Designing an antibody against a histidine kinase domain

The target is a histidine kinase dimerization/phospho-acceptor domain-containing protein from Gammaproteobacteria: KLNPNTTRELTPLVSNLNRLVRSERERYDKYPTTLTDLTHSLKTPLAVMQSTLRSLRGENISVDEAEPVMLEQISRISQQIGYYLHRASMRSG

The starting antibody Fv, with VH and VL each numbered sequentially, is: VH: EVQLVQSGGDLVQPGGSLRLSCAVSGFTISDYYMTWVRQAPGRGLEWVSLIRRRGTTYYADSVKGRFTISRDNSKNTLYLQMNSLRVEDTAVYYCARAKLTFMASFALDYWGQGTLVTVSS VL: DIQMTQSPSALSASVGDRVTITCQASQDLVYTVNWYQQKPGKAPKLLIYDADKLQTGVPSRFSGGGSGTDFTFTISSLQPEDIATYYCHQGLYLPWTFGQGTKVELK

This is the structural model for those sequences.
């Protein structure tokens, strides 16, 4: 039923799985400053978006004034996320 | 050089009317929000009214229906028409330019010299 | 309406002293608090906007900070020409509102 050759053939798969799990843990452990940097870089654009929406809600500014500000901050957030994901990829490669 | 030069302050009786003027140089008035802020003698600052770049107007509840903010773009001049004046409207009135900041809020970066309006019998 | 509460209402300090004024907002303003200086008989002058941004032409001894509902204004080394009343202000929600003012005097 269980073939000794089948057990030997599974050994490389178990070894590869264990290595993959260890690599994921080490990757998270090695890049704490990347997450901190990303958090810091996102604070300002998020704050701008928050104040812009509050300003718009109270009719302090118009939609024409708010929309380009919101789109610019979304673009900045996307760029920051892309930048830090690229840095994380370069470190593991 | 940015300058806001005010005129039109006076002593008036309750129920009277008065028009304040704020002549602007150094920038185009319709490119900015413009505002009026007042300060009763010995008291703090109170926002009165604003006019947006595109002409929409807003008023503090204490003056709504009695005061009208307006501008004449050809003269680069801001006005405040004050009707049905009350003793509690007695104050120094300032015109100011409202700068839209990076945070989508407003700061008052240039002010006129102020003009006194006194309402008494 | 947003209440802006300054503390203290008045203070006395010597030339060279560090002066700190606080402003508490009744609602979260993020960073949107401005600070003005007003000398007797004169119009207010903008010093700080958006909590910590120094207006052009304002000396670097003036600074601001804080966020949310709690904001500070600091003069790092008081000069005789800094004798004035200082106001915090929010320009995020209509009606725009000011603190009641803090009078700074020489000892």
């Amino acid at each position: 039923k269980l073939n000794p050759n089948t057990t030997r053939e599974l050994t490389p798969l178990v070894s590869n799985l264990n290595r993959l799990v260890r690599s994921e843990r080490e990757r998270y452990d090695k890049y704490p400053t990347t997450l901190t940097d990303l958090t810091h870089s996102l604070k300002t654009p998020l704050a701008v978006m928050q104040s812009t929406l509050r300003s718009l809600r109270g009719e302090n500014i118009s939609v024409d004034e708010a929309e380009p500000v919101m789109l610019e901050q979304i673009s900045r957030i996307s760029q920051q996320i892309g930048y830090y994901l690229h840095r994380a990829s370069m470190r593991s490669g | 050089e940015v300058q806001l030069v005010q005129s039109g302050g006076d002593l008036v009786q309750p129920g009277g009317s008065l028009r304040l003027s704020c002549a602007v140089s150094g920038f185009t008035i319709s490119d900015y929000y413009m505002t009026w802020v007042r300060q009763a003698p010995g008291r703090g600052l109170e926002w009165v009214s604003l006019i947006r770049r595109r002409g929409t107007t807003y008023y503090a509840d204490s003056v709504k229906g009695r005061f009208t903010i307006s501008r004449d773009n050809s003269k680069n001049t801001l006005y405040l028409q004050m009707n049905s004046l009350r003793v509690e409207d007695t104050a120094v009135y300032y015109c100011a330019r409202a700068k839209l900041t990076f945070m989508a809020s407003f700061a008052l970066d240039y002010w006129g010299q102020g003009t006194l309006v006194t309402v008494s019998s | 309406d947003i209440q802006m509460t300054q503390s203290p209402s008045a203070l006395s300090a010597s030339v060279g002293d560090r002066v700190t004024i606080t402003c508490q907002a009744s609602q979260d303003l993020v960073y949107t608090v401005n600070w003005y200086q007003q000398k007797p008989g004169k119009a207010p002058k903008l010093l700080i906007y958006d909590a910590d941004k120094l207006q052009t032409g304002v000396p670097s001894r003036f600074s601001g900070g804080g966020s949310g509902t709690d904001f500070t204004f600091t003069i790092s080394s008081l000069q005789p020409e800094d004798i004035a009343t200082y106001y915090c202000h929010q320009g995020l929600y209509l009606p725009w509102t000011f603190g009641q003012g803090t009078k700074v005097e020489l000892k």

All structures and binding outcomes described here are computed predictions, not measurements.

1. What happens when VH R52Y, VH L100R and VL L94K come together? R52 hydrogen-bonds to the backbone of target E59 and I61 and packs against I61 and S62, while the two leucines only graze this loop. The variant is expected to reduce affinity sharply. It yields no reliable bound structure, and any of the three swaps could be responsible.

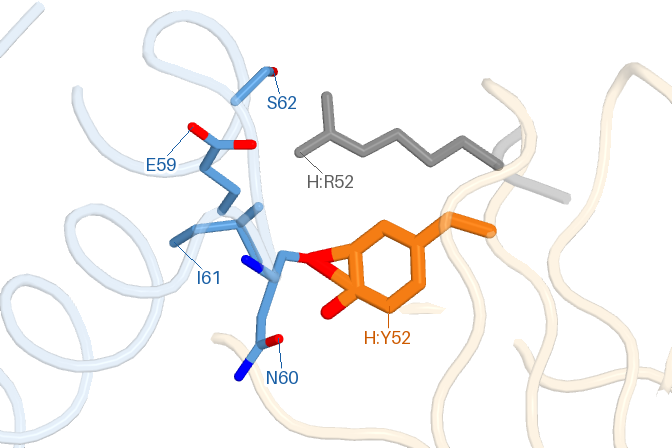
VH R52Y beside target E59, N60, I61 and S62, with the old side chain gray, the new one orange and the target blue. Throughout, dashed lines are the polar contacts of just the one model drawn; the text follows the consensus of the predictions, so the two can differ.

2. How does the antibody respond to VH R52K, VH A104P and VL G91L? R52 holds the target loop, A104 rests on target T52, and the backbones of A104 and G91 bond to target S55 and N60, respectively. A large drop in affinity is expected, with no dependable placement on the target. Proline lacks a backbone NH and leucine needs more room than glycine, so either might disrupt these close approaches.

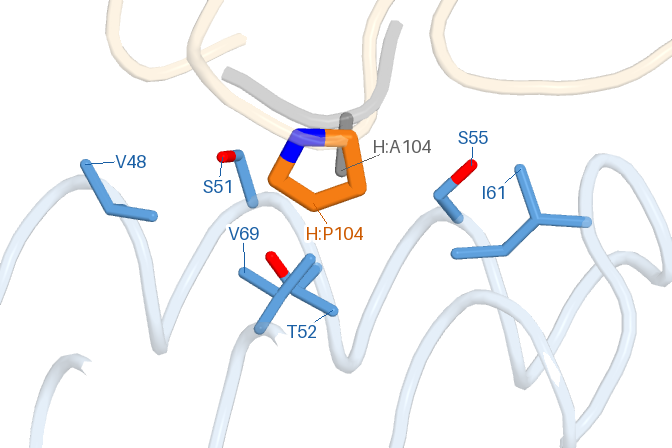
VH A104P, overlaid on the earlier pose, near target S51, T52, S55 and I61.

3. What does one added hydroxyl do in VH F106Y? The phenylalanine lies against target N60 and I61. This swap is expected to reduce affinity. The binding arrangement becomes uncertain, perhaps because the longer ring substituent fits poorly beside the loop.

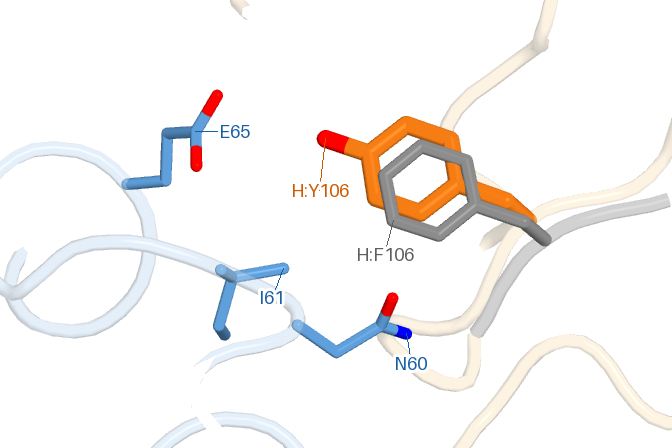
VH F106Y with target N60, I61 and E65.

4. What about VH R52F alone? The arginine reaches the backbone of target E59 and I61. Affinity is expected to fall, and no convincing complex emerges. Phenylalanine can pack but cannot donate side-chain hydrogen bonds, which suggests that the loop needs arginine's polar tip.

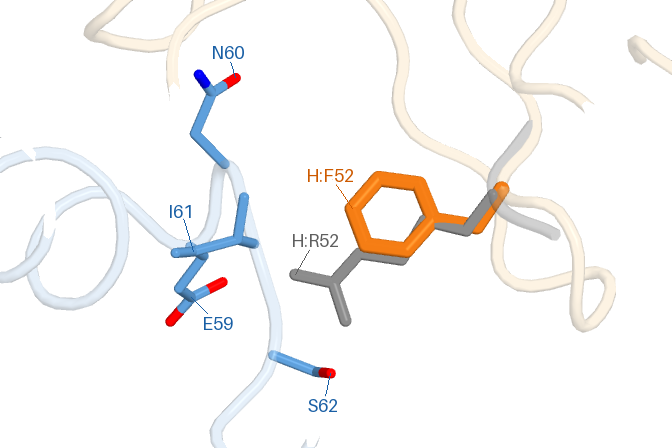
VH R52F with target E59, N60, I61 and S62.

5. How does VL L29P play out in CDR-L1? The leucine only brushes target R54. The swap is expected to reduce affinity greatly, leaving no trustworthy bound model. So faint a contact cannot explain that; proline may instead distort the loop that presents VL D28, V30 and Y31 to the target.

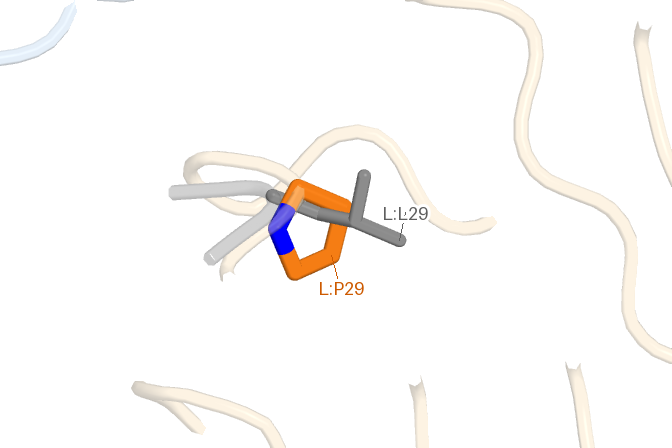
VL L29P, with no target residue near enough to draw.

6. What follows from VH R54G, VH M103P and VL W96Q? VH R54 forms a salt bridge with target D64. M103 packs on target A47 and V48 and bonds through its backbone to S51, while W96 hydrogen-bonds to target N60. Much lower affinity is expected, and the antibody finds no clear position. Three separate contact points change at once, so the cause stays open.

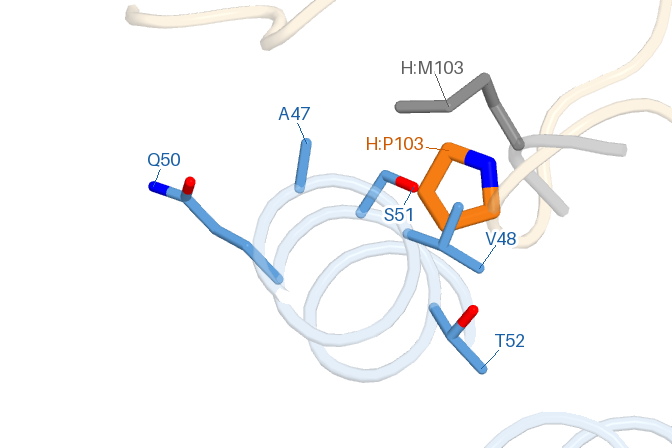
VH M103P, superimposed on the earlier pose, near target A47, V48 and S51.

7. Where do VH Y33D, VH R52L and VL L92F lead? Y33 hydrogen-bonds to target E65 and the N60 backbone, and R52 holds the same loop. L92 packs on target S51 and S55, with a backbone bond to N60. Together the swaps are expected to reduce affinity steeply. No reliable complex is predicted; possible causes include lost loop bonds and repulsion between the new aspartate and target E65.

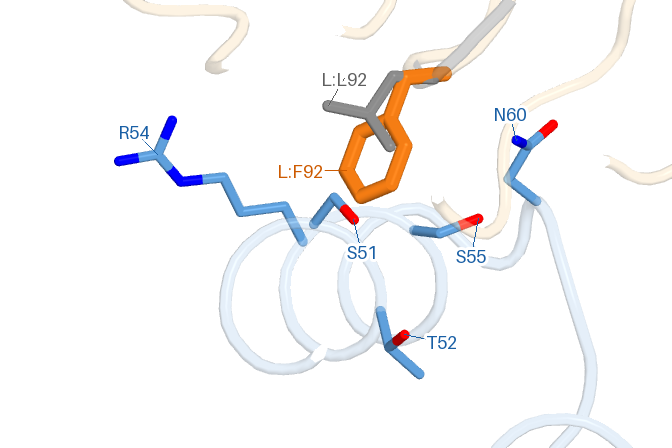
VL L92F, placed on the earlier pose, near target S51, R54, S55 and N60.

8. What does VH M103Y do at the target helix? The methionine covers target A47 and V48, and its backbone bonds to S51. Tyrosine is expected to enhance affinity, making this variant the best design so far. It keeps the same contacts, so they do not explain the gain, though a broad, rigid ring may cover these small side chains better than flexible methionine.

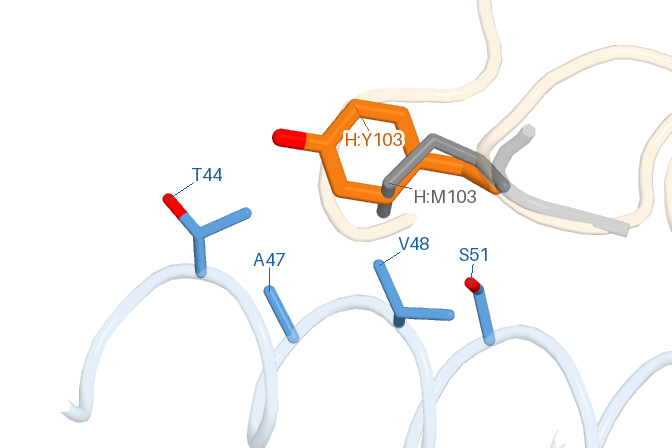
VH M103Y with target T44, A47, V48 and S51.

9. How does VH F106Y fare with Y103 in place? F106 still packs on target N60 and I61. Once again, the swap is expected to reduce affinity. This time the tyrosine is modelled against both residues, but VH Y58 loses touch with target E59. The hydroxyl gains no hydrogen bond to the target and may nudge the loop aside.

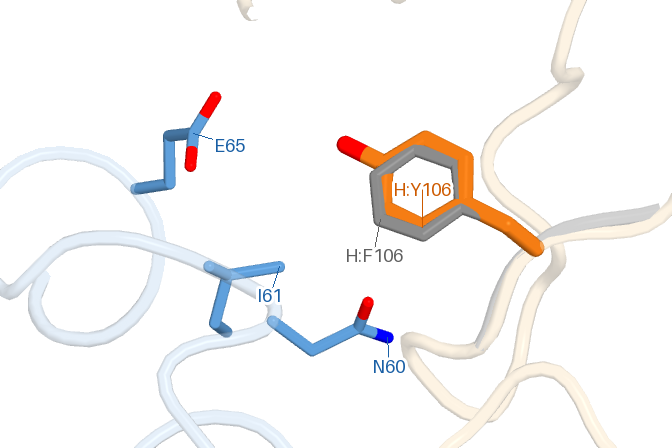
VH F106Y in the Y103 design, with target N60, I61 and E65.

10. What comes of removing a hydroxyl with VH Y58F? In the best design so far, this CDR-H2 tyrosine leans on target E59. An increase in affinity is expected, and F58 is carried forward. The ring still meets E59, so the contacts offer no clear explanation. The hydroxyl made no bond to the target and may have been costly to shield from water.

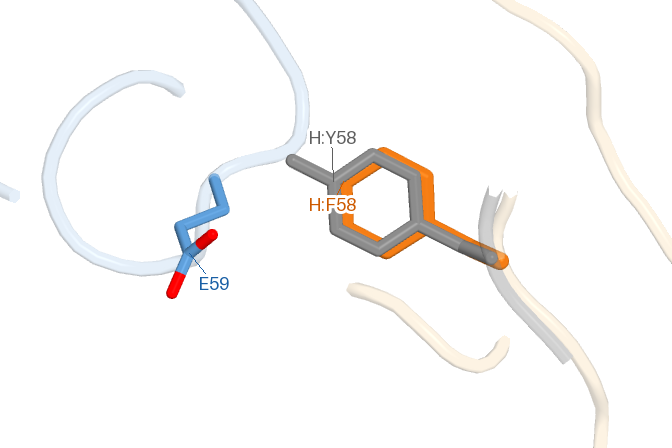
VH Y58F beside target E59.

11. What is the joint effect of VH Y33H, VH R54Y and VH A104N? Y33 bonds to and packs on target E65, VH R54 pairs with target D64, and A104 sits against target T52 and S55. The combination is expected to reduce affinity. N104 gains a hydrogen bond to T52 and touches I61, but H33 and Y54 make no lasting contact. VH R52 also trades its bonds to target E59 and I61 for N60 and E65. The rearranged hold on the loop may outweigh the gains.

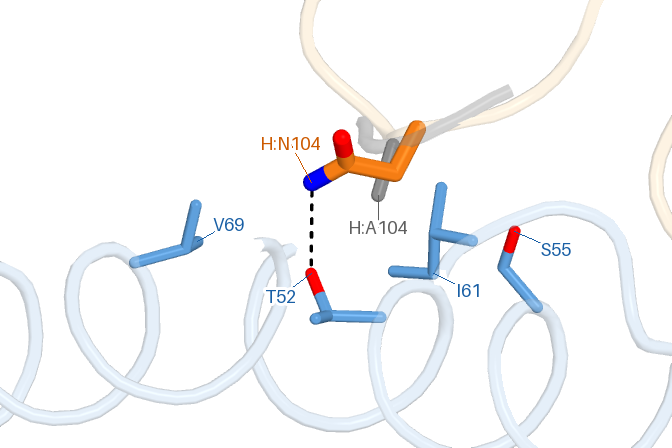
VH A104N with target T52, S55, I61 and V69.

12. What if VH A104L is made by itself? The alanine packs on target T52, with a backbone bond to S55. Lower affinity is expected. Leucine keeps both and reaches target I61 and V69, while VH F58 leaves target E59 and VL D28 exchanges a backbone bond to target R54 for a bond to Q50. Extra bulk may shift the antibody, so added contacts need not mean a better fit.

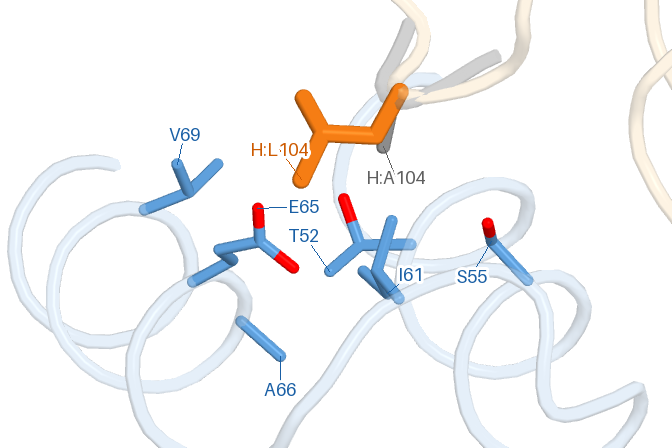
VH A104L with target T52, S55, I61 and V69.

13. How do VH R54D, VH F106N and VL Y31F combine? The old residues pair with target D64, pack on target N60 and I61, and touch target A47, respectively. This variant is expected to enhance affinity and becomes the best design so far, with all three swaps kept. D54 has no stable contact, N106 hydrogen-bonds to N60, and F31 stays on A47. VH Y33 gains a bond to the N60 backbone and VH R52 and L100 pack on I61, although VL D28 and L92 each lose a backbone bond. A smaller, polar residue at 106 may let the loop settle closer, but no single swap can be credited.

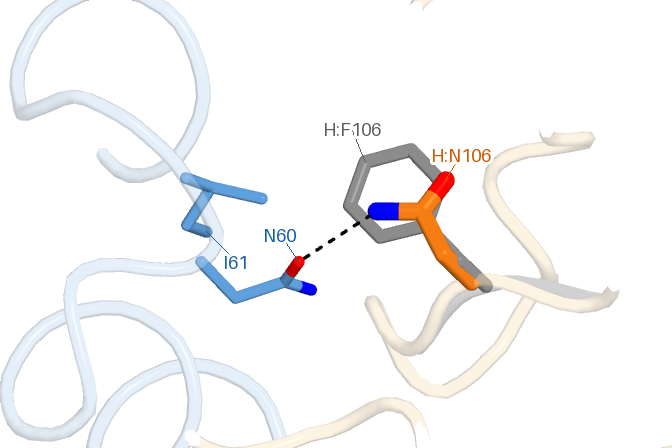
VH F106N with target N60 and I61.

14. What results from VH S105R, VL F31G and VL Y93I? S105 barely reaches target N60, F31 covers target A47, and Y93 bonds to target R54 while packing on R54 and G58. Affinity is expected to decline substantially. R105 bonds to target S51, but I93 retains only G58, and both G31 and its neighbor VL V30 lose A47. The thinner VL coverage of the helix is a plausible cause.

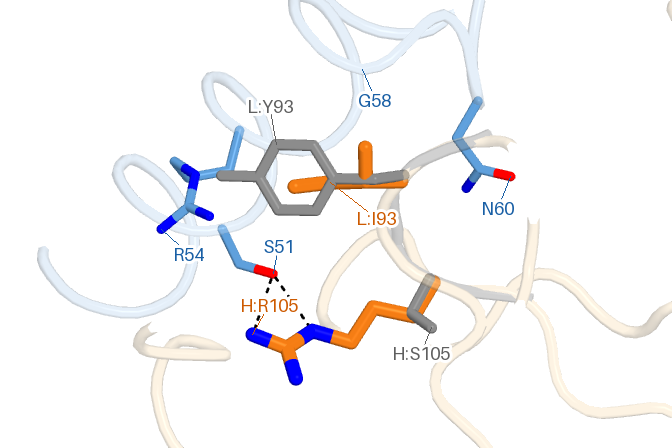
VL Y93I and VH S105R with target S51, R54, G58 and N60.

15. What do VH Y103I, VL D28N and VL L92A bring? Y103 spans target A47, V48 and S51. D28 bonds to target Q50 and forms a salt bridge with target R54, and L92 packs on target S51, R54 and S55. The swaps are expected to reduce affinity by a wide margin. I103 touches only V48, while N28 and A92 offer only backbone bonds. Losing both helix packing and a charge pair probably matters, though their shares are unknown.

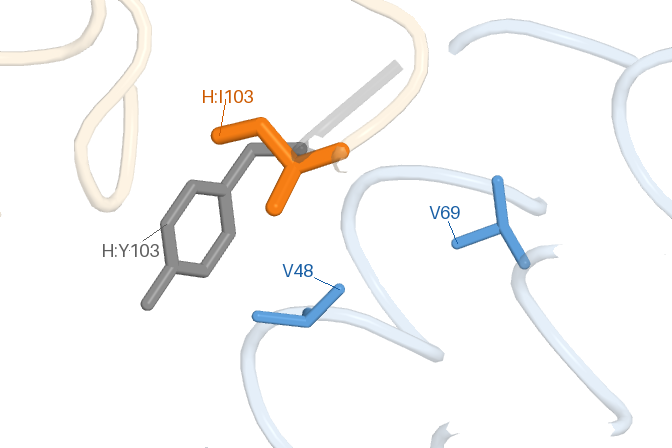
VH Y103I near target V48 and V69, with the old binder overlaid on the new pose.

16. How do VH R52Q, VH F58Y and VL Y93R work together? R52 now bonds to the backbone of target E59, N60 and I61, F58 skims E59, and Y93 engages target R54 and G58. A marked reduction in affinity is expected, with no reliable bound structure. Glutamine is shorter than arginine and uncharged, Y58 undoes an earlier gain, and R93 may repel target R54; each could contribute.

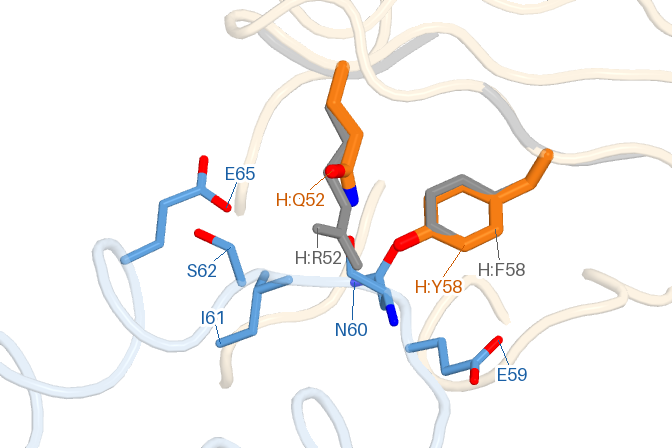
VH R52Q and F58Y, laid over the earlier pose, with target E59, N60, I61, S62 and E65.

The best design overall is variant 13, carrying VH R54D, Y58F, M103Y and F106N with VL Y31F. It is expected to enhance affinity greatly over the start, although its interface is predicted with only moderate confidence.

Its sequence is: VH: EVQLVQSGGDLVQPGGSLRLSCAVSGFTISDYYMTWVRQAPGRGLEWVSLIRRDGTTFYADSVKGRFTISRDNSKNTLYLQMNSLRVEDTAVYYCARAKLTFYASNALDYWGQGTLVTVSS VL: DIQMTQSPSALSASVGDRVTITCQASQDLVFTVNWYQQKPGKAPKLLIYDADKLQTGVPSRFSGGGSGTDFTFTISSLQPEDIATYYCHQGLYLPWTFGQGTKVELK

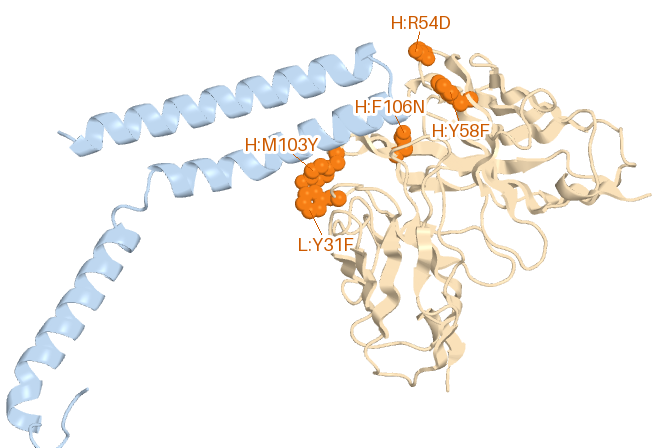
The final complex, with the target pale blue, the antibody pale orange and the changed side chains as orange spheres.

What does this target want from a binder? Along its helix from T44 to S55, the predictions favor broad packing: tyrosine at VH 103, with VH F102 and VL V30, F31 and L92 alongside, and a small alanine at VH 104. Target R54 is met by acidic VL D28 and aromatic VL Y93, though these were changed only alongside other swaps.

At the target's E59 to S62 loop, the predictions favor hydrogen-bond partners. Every variant that replaces VH R52 is expected to bind less well. VH Y33, VH N106 and VL W96 converge on target N60, while VH Y33 and R53 engage target E65. Phenylalanine is preferred to tyrosine at VH 58, and the salt bridge to target D64 appears dispensable.

The predictions argue against tyrosine at VH 106, extra bulk at VH 104 and proline at VL 29. Less directly, they also discourage prolines at VH 103 and 104 and trimming the side chains that cover the helix.